Reshaping a minibinder for a Methanolobus DUF2240 family protein

The target is a DUF2240 family protein from Methanolobus: MDELMLVAATPFKRNNKKSLSIKDFEFVLSFDMKWMAPDAASKIRDKAIGAHLLKFEGAELIPAFDISKIEIPHGFKPSGSLFQERSIIEDIIAMIVASCGKNTKDTIVMINKKQEELGDLVDIEVAGLLVAREIGCNIDSIYDRVFDKVFRTGEKST

The starting binder is: MSKEEKELEKLLKLILKIIEEISELSKKHPDFSKEFNKILFRLTSGEGPEEFFEELEKLFKEYNLLEVIKFLRKEQPFFPISLEEIEEEEKQ

A model of the two together, with the target as the first chain:
């Protein structure tokens, strides 16, 4: 994989450059390739930085991986899933659907009901994991990621 | 439903009984709310009821919720021995 990696490499390969300004990077994704709106290009830039695929060198962007090893398939176009920002609760829902054979709508209803039963005291992510455990889903694959995103980041925000 | 799933349901029903009593504290003290959610989070990972109640009582002692602790001790169907006996074992 990675679809994000292919998208992040494209502006540098198209321009045959090792670094680009923020505006040039986003212009390639939006206007040159016509893959996305300009505001989506900014979000993809941030997503790629957060995924350690891009970094800043001064005011310019550089790839944090070897783009010469990347071959962009002919006719490649990013899928709609690349543009969706997934929250941790959405990842929990997807895990329940994939692991336990529940559909997305029923899963959301179960989680919302669990949170309402436990009042305002319980974070939606915790309610989601409680539902997963009650129906027998294995949460080991997502457990540490949820803890880091909900509790360690939350200590510094707000 | 497995034995573990039935125990989880009983634990959550017990939590429901105290929720109104701790709700105002949680609104006034974000650190209480965060620690309470961490305790519930660990329960999702398969921690047993003994460890869950130990963490919960430690949190409630920190916030002077002694009447809630007394209620939990009376309503806990999962502890086979009294809290006084547990405290004596911990001191040994």
């Amino acid at each position: 994989m990675d679809e994000l990696m292919l998208v992040a490499a494209t502006p540098f390969k198209r321009n045959n450059k090792k670094s680009l300004s923020i505006k040039d990077f986003e212009f390639v994704l939006s206007f040159d390739m016509k893959w996305m709106a300009p505001d989506a290009a900014s979000k993809i830039r941030d997503k790629a930085i957060g995924a350690h695929l891009l970094k800043f060198e001064g005011a310019e962007l550089i790839p944090a991986f070897d783009i010469s090893k990347i071959e962009i398939p002919h006719g490649f176009k990013p899928s709609g899933s690349l543009f969706q920002e997934r929250s941790i609760i959405e990842d929990i829902i997807a895990m329940i659907v994939a692991s336990c054979g529940k559909n997305t709508k029923d899963t959301i209803v179960m989680i919302n009901k669990k949170q309402e039963e436990l009042g305002d005291l319980v974070d939606i992510e915790v309610a989601g994991l409680l539902v997963a455990r009650e129906i027998g889903c294995n949460i080991d694959s997502i457990y540490d990621r949820v803890f880091d995103k909900v509790f360690r980041t939350g200590e510094k925000s707000t | 439903m497995s034995k573990e799933e039935k125990e989880l349901e009983k634990l959550l029903k017990l939590i429901l009984k105290i929720i109104e009593e701790i709700s105002e504290l949680s609104k006034k003290h974000p650190d209480f709310s965060k620690e309470f959610n961490k305790i519930l989070f660990r329960l999702t990972s398969g921690e047993g009821p003994e460890e869950f109640f130990e963490e919960l009582e430690k949190l409630f002692k920190e916030y002077n919720l002694l009447e809630v602790i007394k209620f939990l001790r009376k309503e806990q169907p999962f502890f086979p021995i009294s809290l006084e006996e547990i405290e004596e074992e911990e001191k040994q």

Every structure and binding outcome here comes from computation, and nothing has been measured.

Our first step makes the replacements S23L and L43N in the starting binder, which is the parent until a variant surpasses it. Ser23, on its first helix, grazes target Leu121, and Leu43, on its second, grazes target Arg133. Would you keep this variant or drop it? Drop it; predicted binding suffers badly. No reliable bound arrangement emerges, and such faint original contacts do little to explain why.

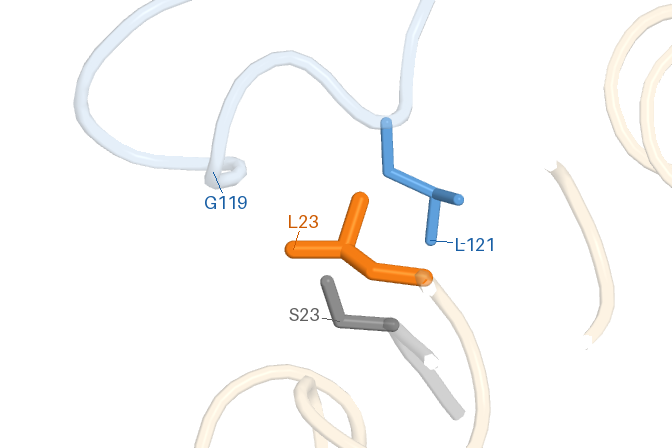
S23L near target Gly119 and Leu121, with the old side chain gray, the new one orange and the target's residues blue. Dashes in these pictures mark polar contacts in a single prediction; the text follows the consensus of the predictions, so the two can differ.

Next come E5Y and N37Q. The binder's first-helix Glu5 rests against target Glu134, while its second-helix Asn37 hydrogen-bonds to the target backbone at Leu121 and Asp123 and touches Val122 and Phe151. Do you think affinity goes up or down? Far down, in the prediction. The binder finds no convincing placement. Glutamine's extra carbon may misalign those hydrogen bonds, though the tyrosine could also be responsible.

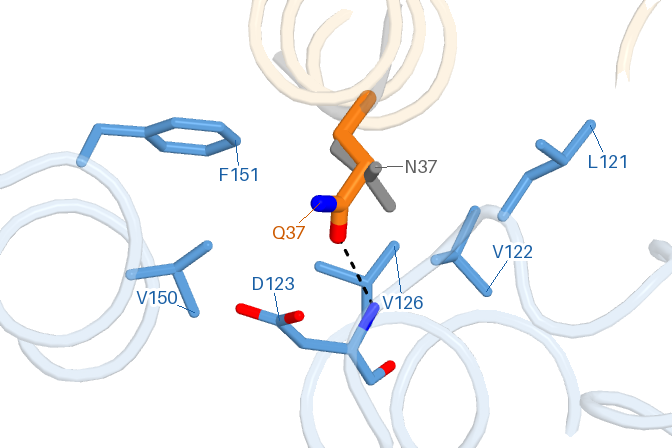
N37Q beside target Leu121, Val122, Asp123 and Phe151.

Now take E5L with S45P, where the binder's Glu5 meets target Glu134 and its second-helix Ser45 meets target Tyr143. Would these make binding worse or better? Worse, as modelled. The complex is too uncertain to read contacts from. Proline lacks a backbone NH and may distort the helix, but its effect is not separated from the leucine's.

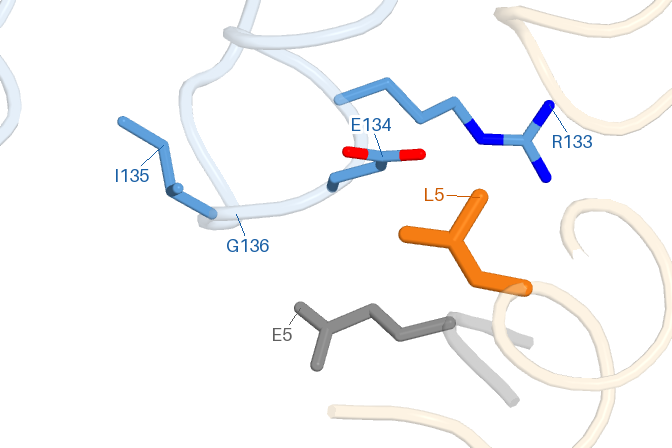
E5L near target Arg133 and Glu134, with the variant overlaid on the parent's pose.

The binder's Ile22, on the first helix, lies against target Leu121, and its Leu40, on the second, against target Val122. True or false: I22E with L40F favors binding? False; the pair is predicted to disfavor it strongly. No dependable pose remains. A charge beside this greasy loop could be costly, as could a ring too bulky for the space.

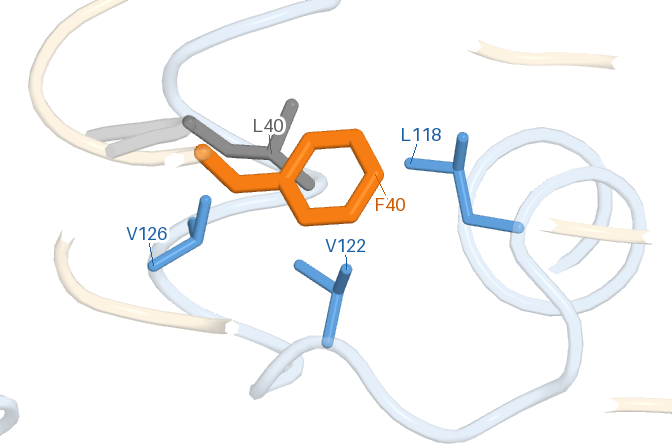
L40F among target Leu118, Val122 and Val126.

Consider T44A alone. The binder's second-helix Thr44 sits against Leu129 and Leu130 on a target helix. Keep it or drop it? Keep it; computed binding improves, and this becomes the parent. Ala44 holds both leucines, and its backbone hydrogen-bonds to target Arg133. The binder's Asn37 also gains a hydrogen bond to the side chain of target Asp123, though it leaves Phe151. A small, nonpolar, helix-friendly residue probably settles more comfortably against the leucines.

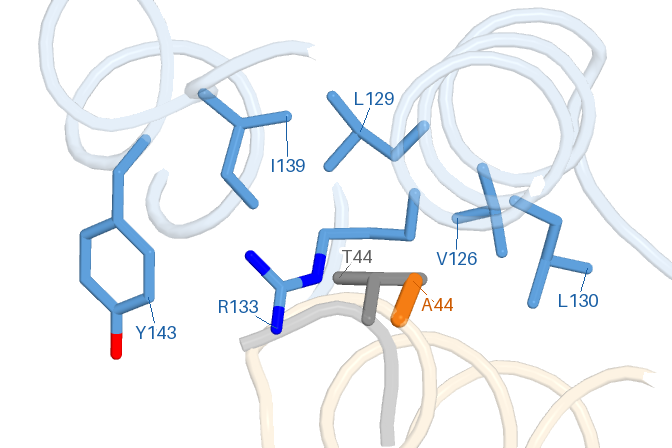
T44A facing target Leu129, Leu130 and Arg133.

The next step pairs F41L and R42M on the second helix. Phe41 nestles among target Leu129, Tyr143, Val146, Phe147 and Phe151, and Arg42 also touches Phe151. Which way would you say affinity moves? Down, by the prediction. Leu41 picks up target Val150 but loses Leu129 and Phe151, and Met42 makes no lasting contact. Leucine may underfill this aromatic pocket, although losing the arginine could matter too.

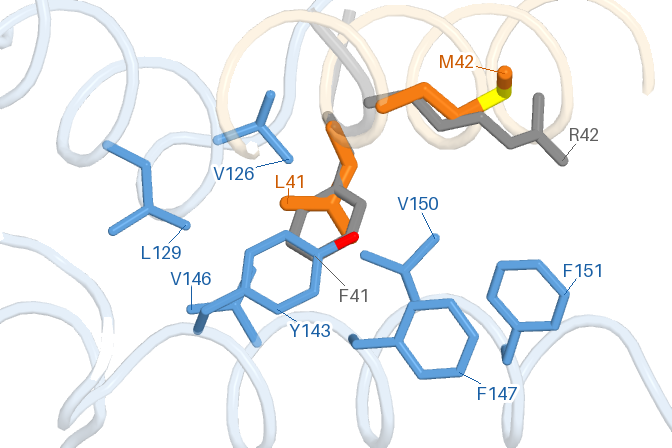
F41L and R42M by target Leu129, Tyr143, Phe147 and Phe151.

The binder's first-helix Ser26 only brushes target Leu121. Would S26D make it a worse binder or a better one? Worse, we predict. Asp26 sits more fully against Leu121, while the binder's Asn37 loses its side-chain bond to target Asp123. A carboxylate pressed against leucine probably gives up water with no partner to compensate.

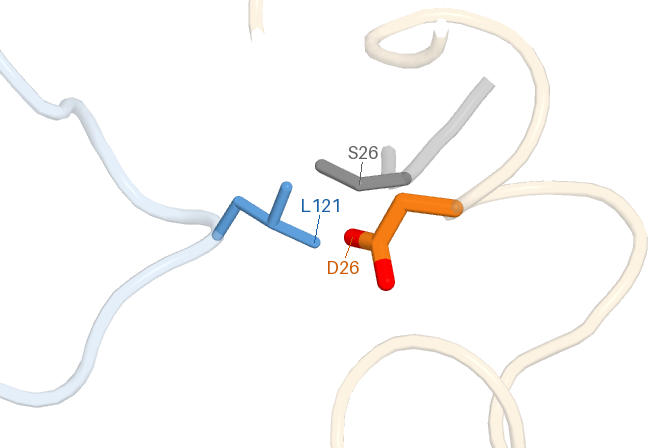
S26D next to target Leu121.

Take L12Y with N37L. The binder's first-helix Leu12 contacts target Leu130 and Glu134, and its Asn37 touches target Val122 and hydrogen-bonds to Asp123. True or false: these replacements favor binding? False; modelled binding falls sharply. There is no trustworthy complex to inspect. Leucine cannot make asparagine's side-chain hydrogen bonds, and tyrosine may crowd the target helix, so either could be the cause.

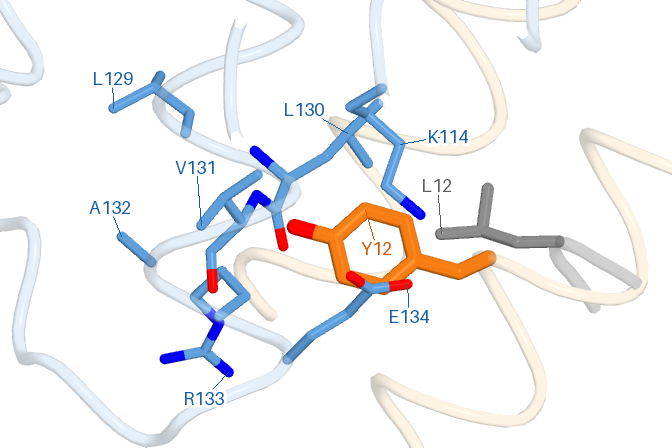
L12Y near target Lys114, Leu130 and Glu134, with the variant overlaid on the parent's pose.

What about R42E, at the binder arginine that leans on target Phe151? Would you keep it? Drop it; predicted binding suffers. Glu42 hydrogen-bonds to target Tyr143 instead, while the binder's Lys38 loses target Val150 and its Asn37 trades the Asp123 side-chain bond for contact with Phe151. Arginine's long, positive side chain may suit an aromatic ring better, which would also fit the methionine result.

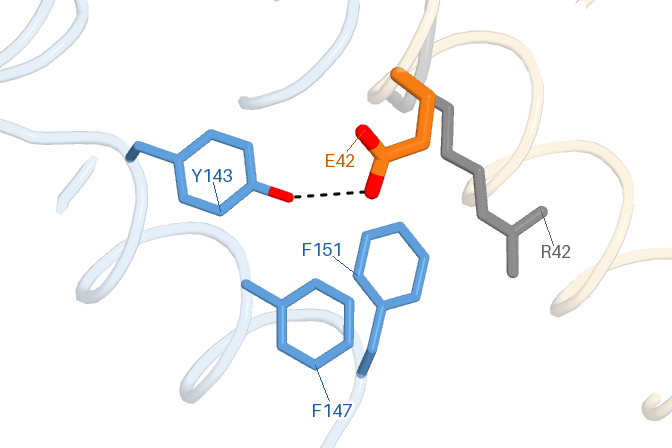
R42E near target Tyr143, Phe147 and Phe151.

The binder's second-helix Phe36 covers target Leu121 and Val122. In your view, does F36K push affinity up or down? Steeply down, as computed. The binder has no well-defined position on the target. A charged lysine is probably a poor cover for these hydrophobic residues, and the ring may also support the binder's own fold.

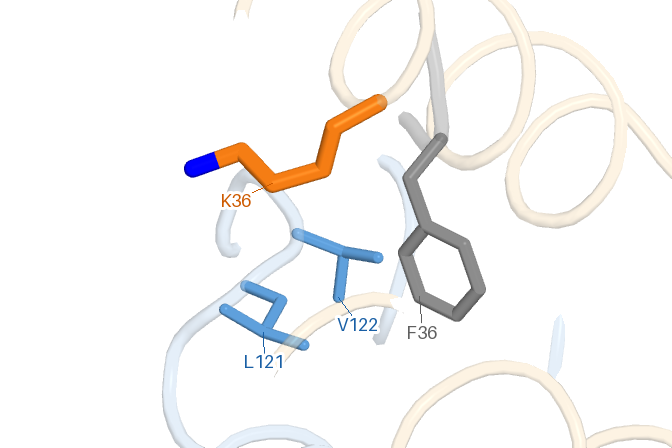
F36K by target Leu121 and Val122, with the variant overlaid on the parent's pose.

Now try I19V and K34Q. The binder's first-helix Ile19 touches target Leu118 and Leu121, and its second-helix Lys34 hydrogen-bonds to the backbone of target Thr153. Worse or better? Neither, in the prediction, so the parent stays. Val19 retains only Leu118, and Gln34 just skims Thr153. The lost contacts may be dispensable, or the replacements may offset each other.

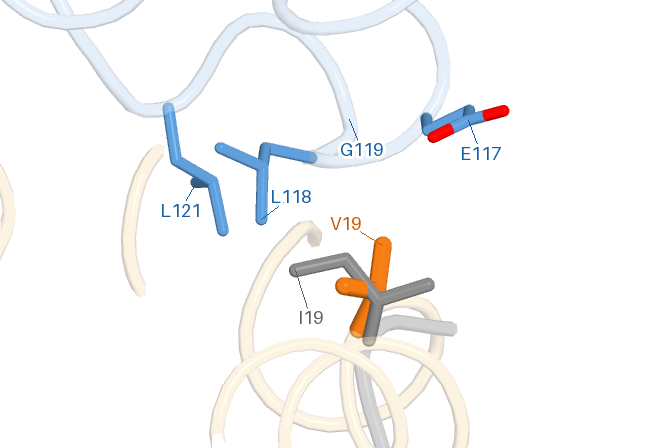
I19V facing target Leu118 and Leu121.

This step combines K34Q with S45G, replacing the binder lysine bonded to target Thr153 and the serine resting on target Tyr143. True or false: this favors binding? True, as modelled, and both replacements enter the parent. Gln34 lightly touches target Phe151, and Gly45 lightly touches Ile139 and Tyr143. The binder's Asn37 regains Phe151 but loses its Asp123 side-chain bond, and its Phe36 leaves the loop. Glycine may relieve crowding near Tyr143, but neither replacement is tested alone.

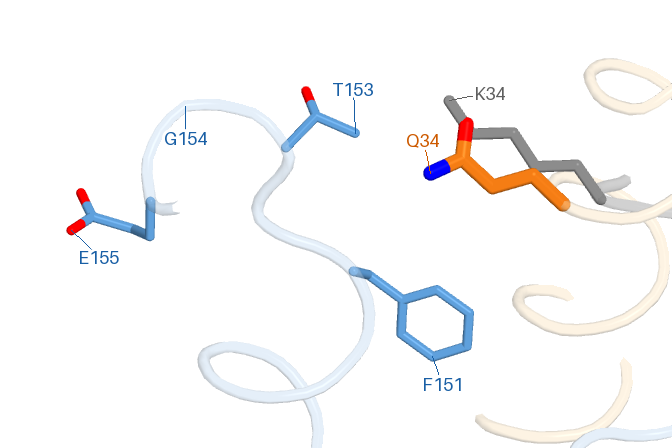
K34Q near target Phe151 and Thr153.

Consider F41Y with L43A. The binder's Phe41 fills the pocket around target Tyr143, Phe147 and Phe151, while its Leu43 has no regular partner on the target. Keep or drop? Drop it; predicted binding suffers greatly. Tyr41 keeps the pocket contacts and adds hydrogen bonding with Tyr143, and Ala43 grazes target Arg133, so the contacts hardly explain the loss. Burying a hydroxyl may be costly, or Leu43, also replaced in the first step, may brace the binder's fold.

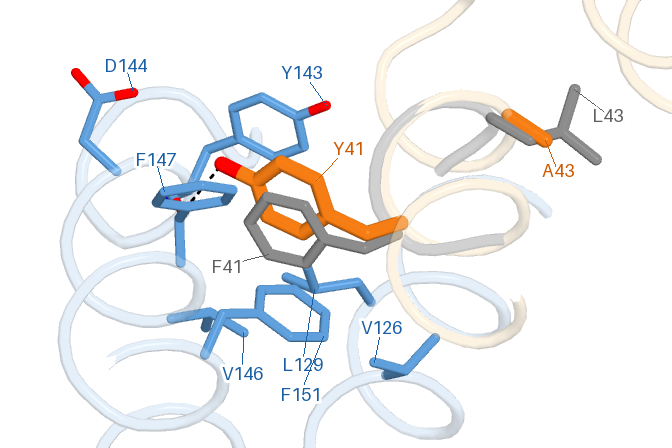
F41Y and L43A, with target Leu129, Tyr143, Phe147 and Phe151.

Next are E5L and N37E. The binder's Glu5 touches target Glu134 and hydrogen-bonds to the Gly136 backbone, while its Asn37 bonds to the target backbone at Leu121 and Asp123. Would you expect affinity to rise or fall? It is predicted to fall. Leu5 touches Glu134 and Gly136 without the hydrogen bond. Glu37 keeps the Asp123 backbone bond but loses the one to Leu121 and brings its charge close to Asp123. Repulsion is plausible, though E5L may contribute.

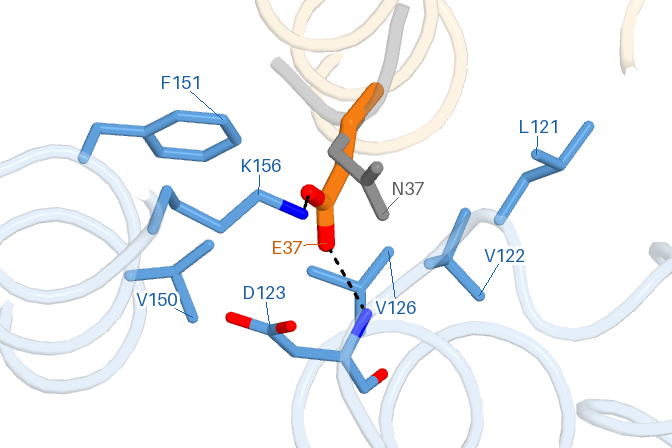
N37E beside target Leu121, Val122 and Asp123.

The binder's first-helix Ile15 makes only glancing contact with target Leu118. Would I15V make binding worse or better? Neither, as computed, and the parent is unchanged. Val15 makes the same light contact, suggesting that the missing methyl group does little at this edge of the interface.

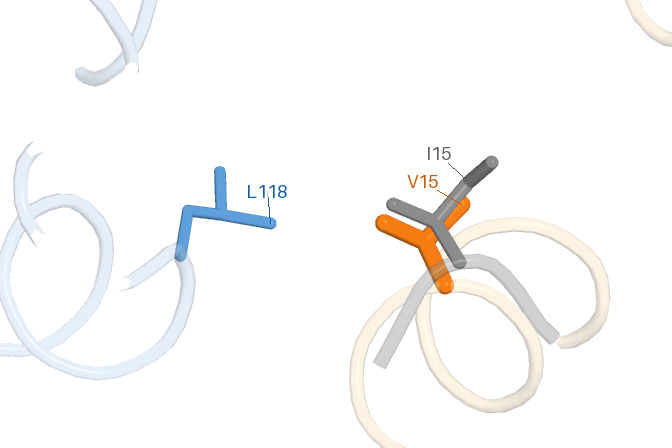
I15V near target Leu118.

In this parent, the binder's Ser26 rests against target Leu121. True or false: S26Y favors binding? False; it is predicted to disfavor binding heavily. Tyr26 touches Leu121 and hydrogen-bonds to its backbone, while the binder's Ser23 loses contact with that leucine. The new bond does not account for the outcome, but taken with S26D, the result suggests this spot prefers something small and uncharged.

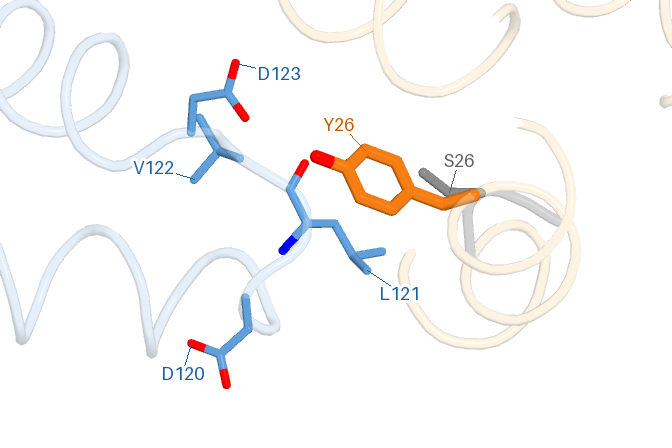
S26Y by target Asp120, Leu121, Val122 and Asp123.

Now pair E5Q and L16I on the first helix. Glu5 lies against target Glu134 and bonds to the Gly136 backbone, and Leu16 touches target Glu117 and Leu118. Would you keep this variant or drop it? Keep it; predicted binding improves. Gln5 stays against Glu134 and hydrogen-bonds to its backbone, while Ile16 retains only Glu117. Glutamine may remove repulsion while preserving hydrogen bonding, which leucine cannot do, but the isoleucine's share is unknown.

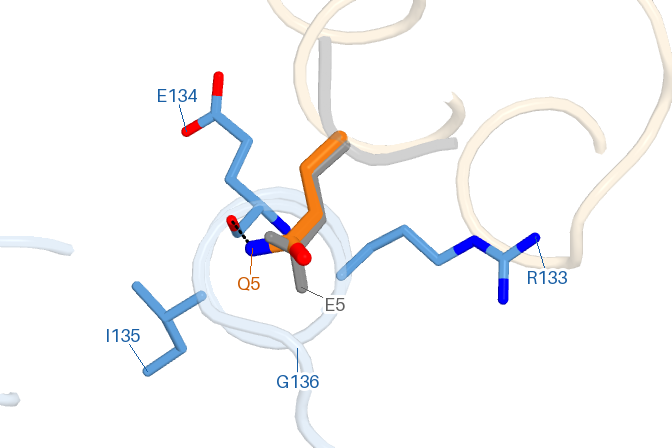
E5Q near target Arg133, Glu134 and Gly136.

That variant is the best overall. It carries E5Q, L16I, K34Q, T44A and S45G, has a confidently modelled interface, and is predicted to bind far better than the starting design.

Its sequence is: MSKEQKELEKLLKLIIKIIEEISELSKKHPDFSQEFNKILFRLAGGEGPEEFFEELEKLFKEYNLLEVIKFLRKEQPFFPISLEEIEEEEKQ

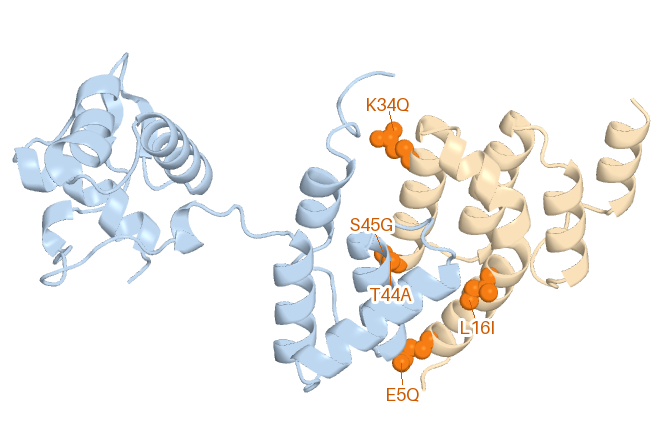
The final complex, with the target pale blue, the binder pale orange and side chains that differ from the start as orange spheres.

So what does this target want? On the binder's second helix, the predictions favor Phe41 in the pocket of target Leu129, Tyr143, Val146, Phe147 and Phe151, Asn37 bonding to the target's Leu121–Asp123 backbone, and a small Ala44 against target Leu129 and Leu130. They also favor retaining Phe36 and Arg42, and perhaps Leu43 and a tiny residue at 45. On the first helix, they favor nonpolar side chains at 8, 12, 16, 19 and 22, running from target Glu134 to Leu121, with a small neutral residue at 26 and probably a neutral amide at 5. Apart from position 44, the clearest evidence concerns what to avoid: aspartate or tyrosine at 26, lysine at 36 and glutamate at 42. The preferences at 5, 37, 41, 43 and 45 rest on paired replacements and are less certain. Extra hydrogen bonds alone do not earn better predicted binding when a side chain's size or charge suits its surroundings poorly.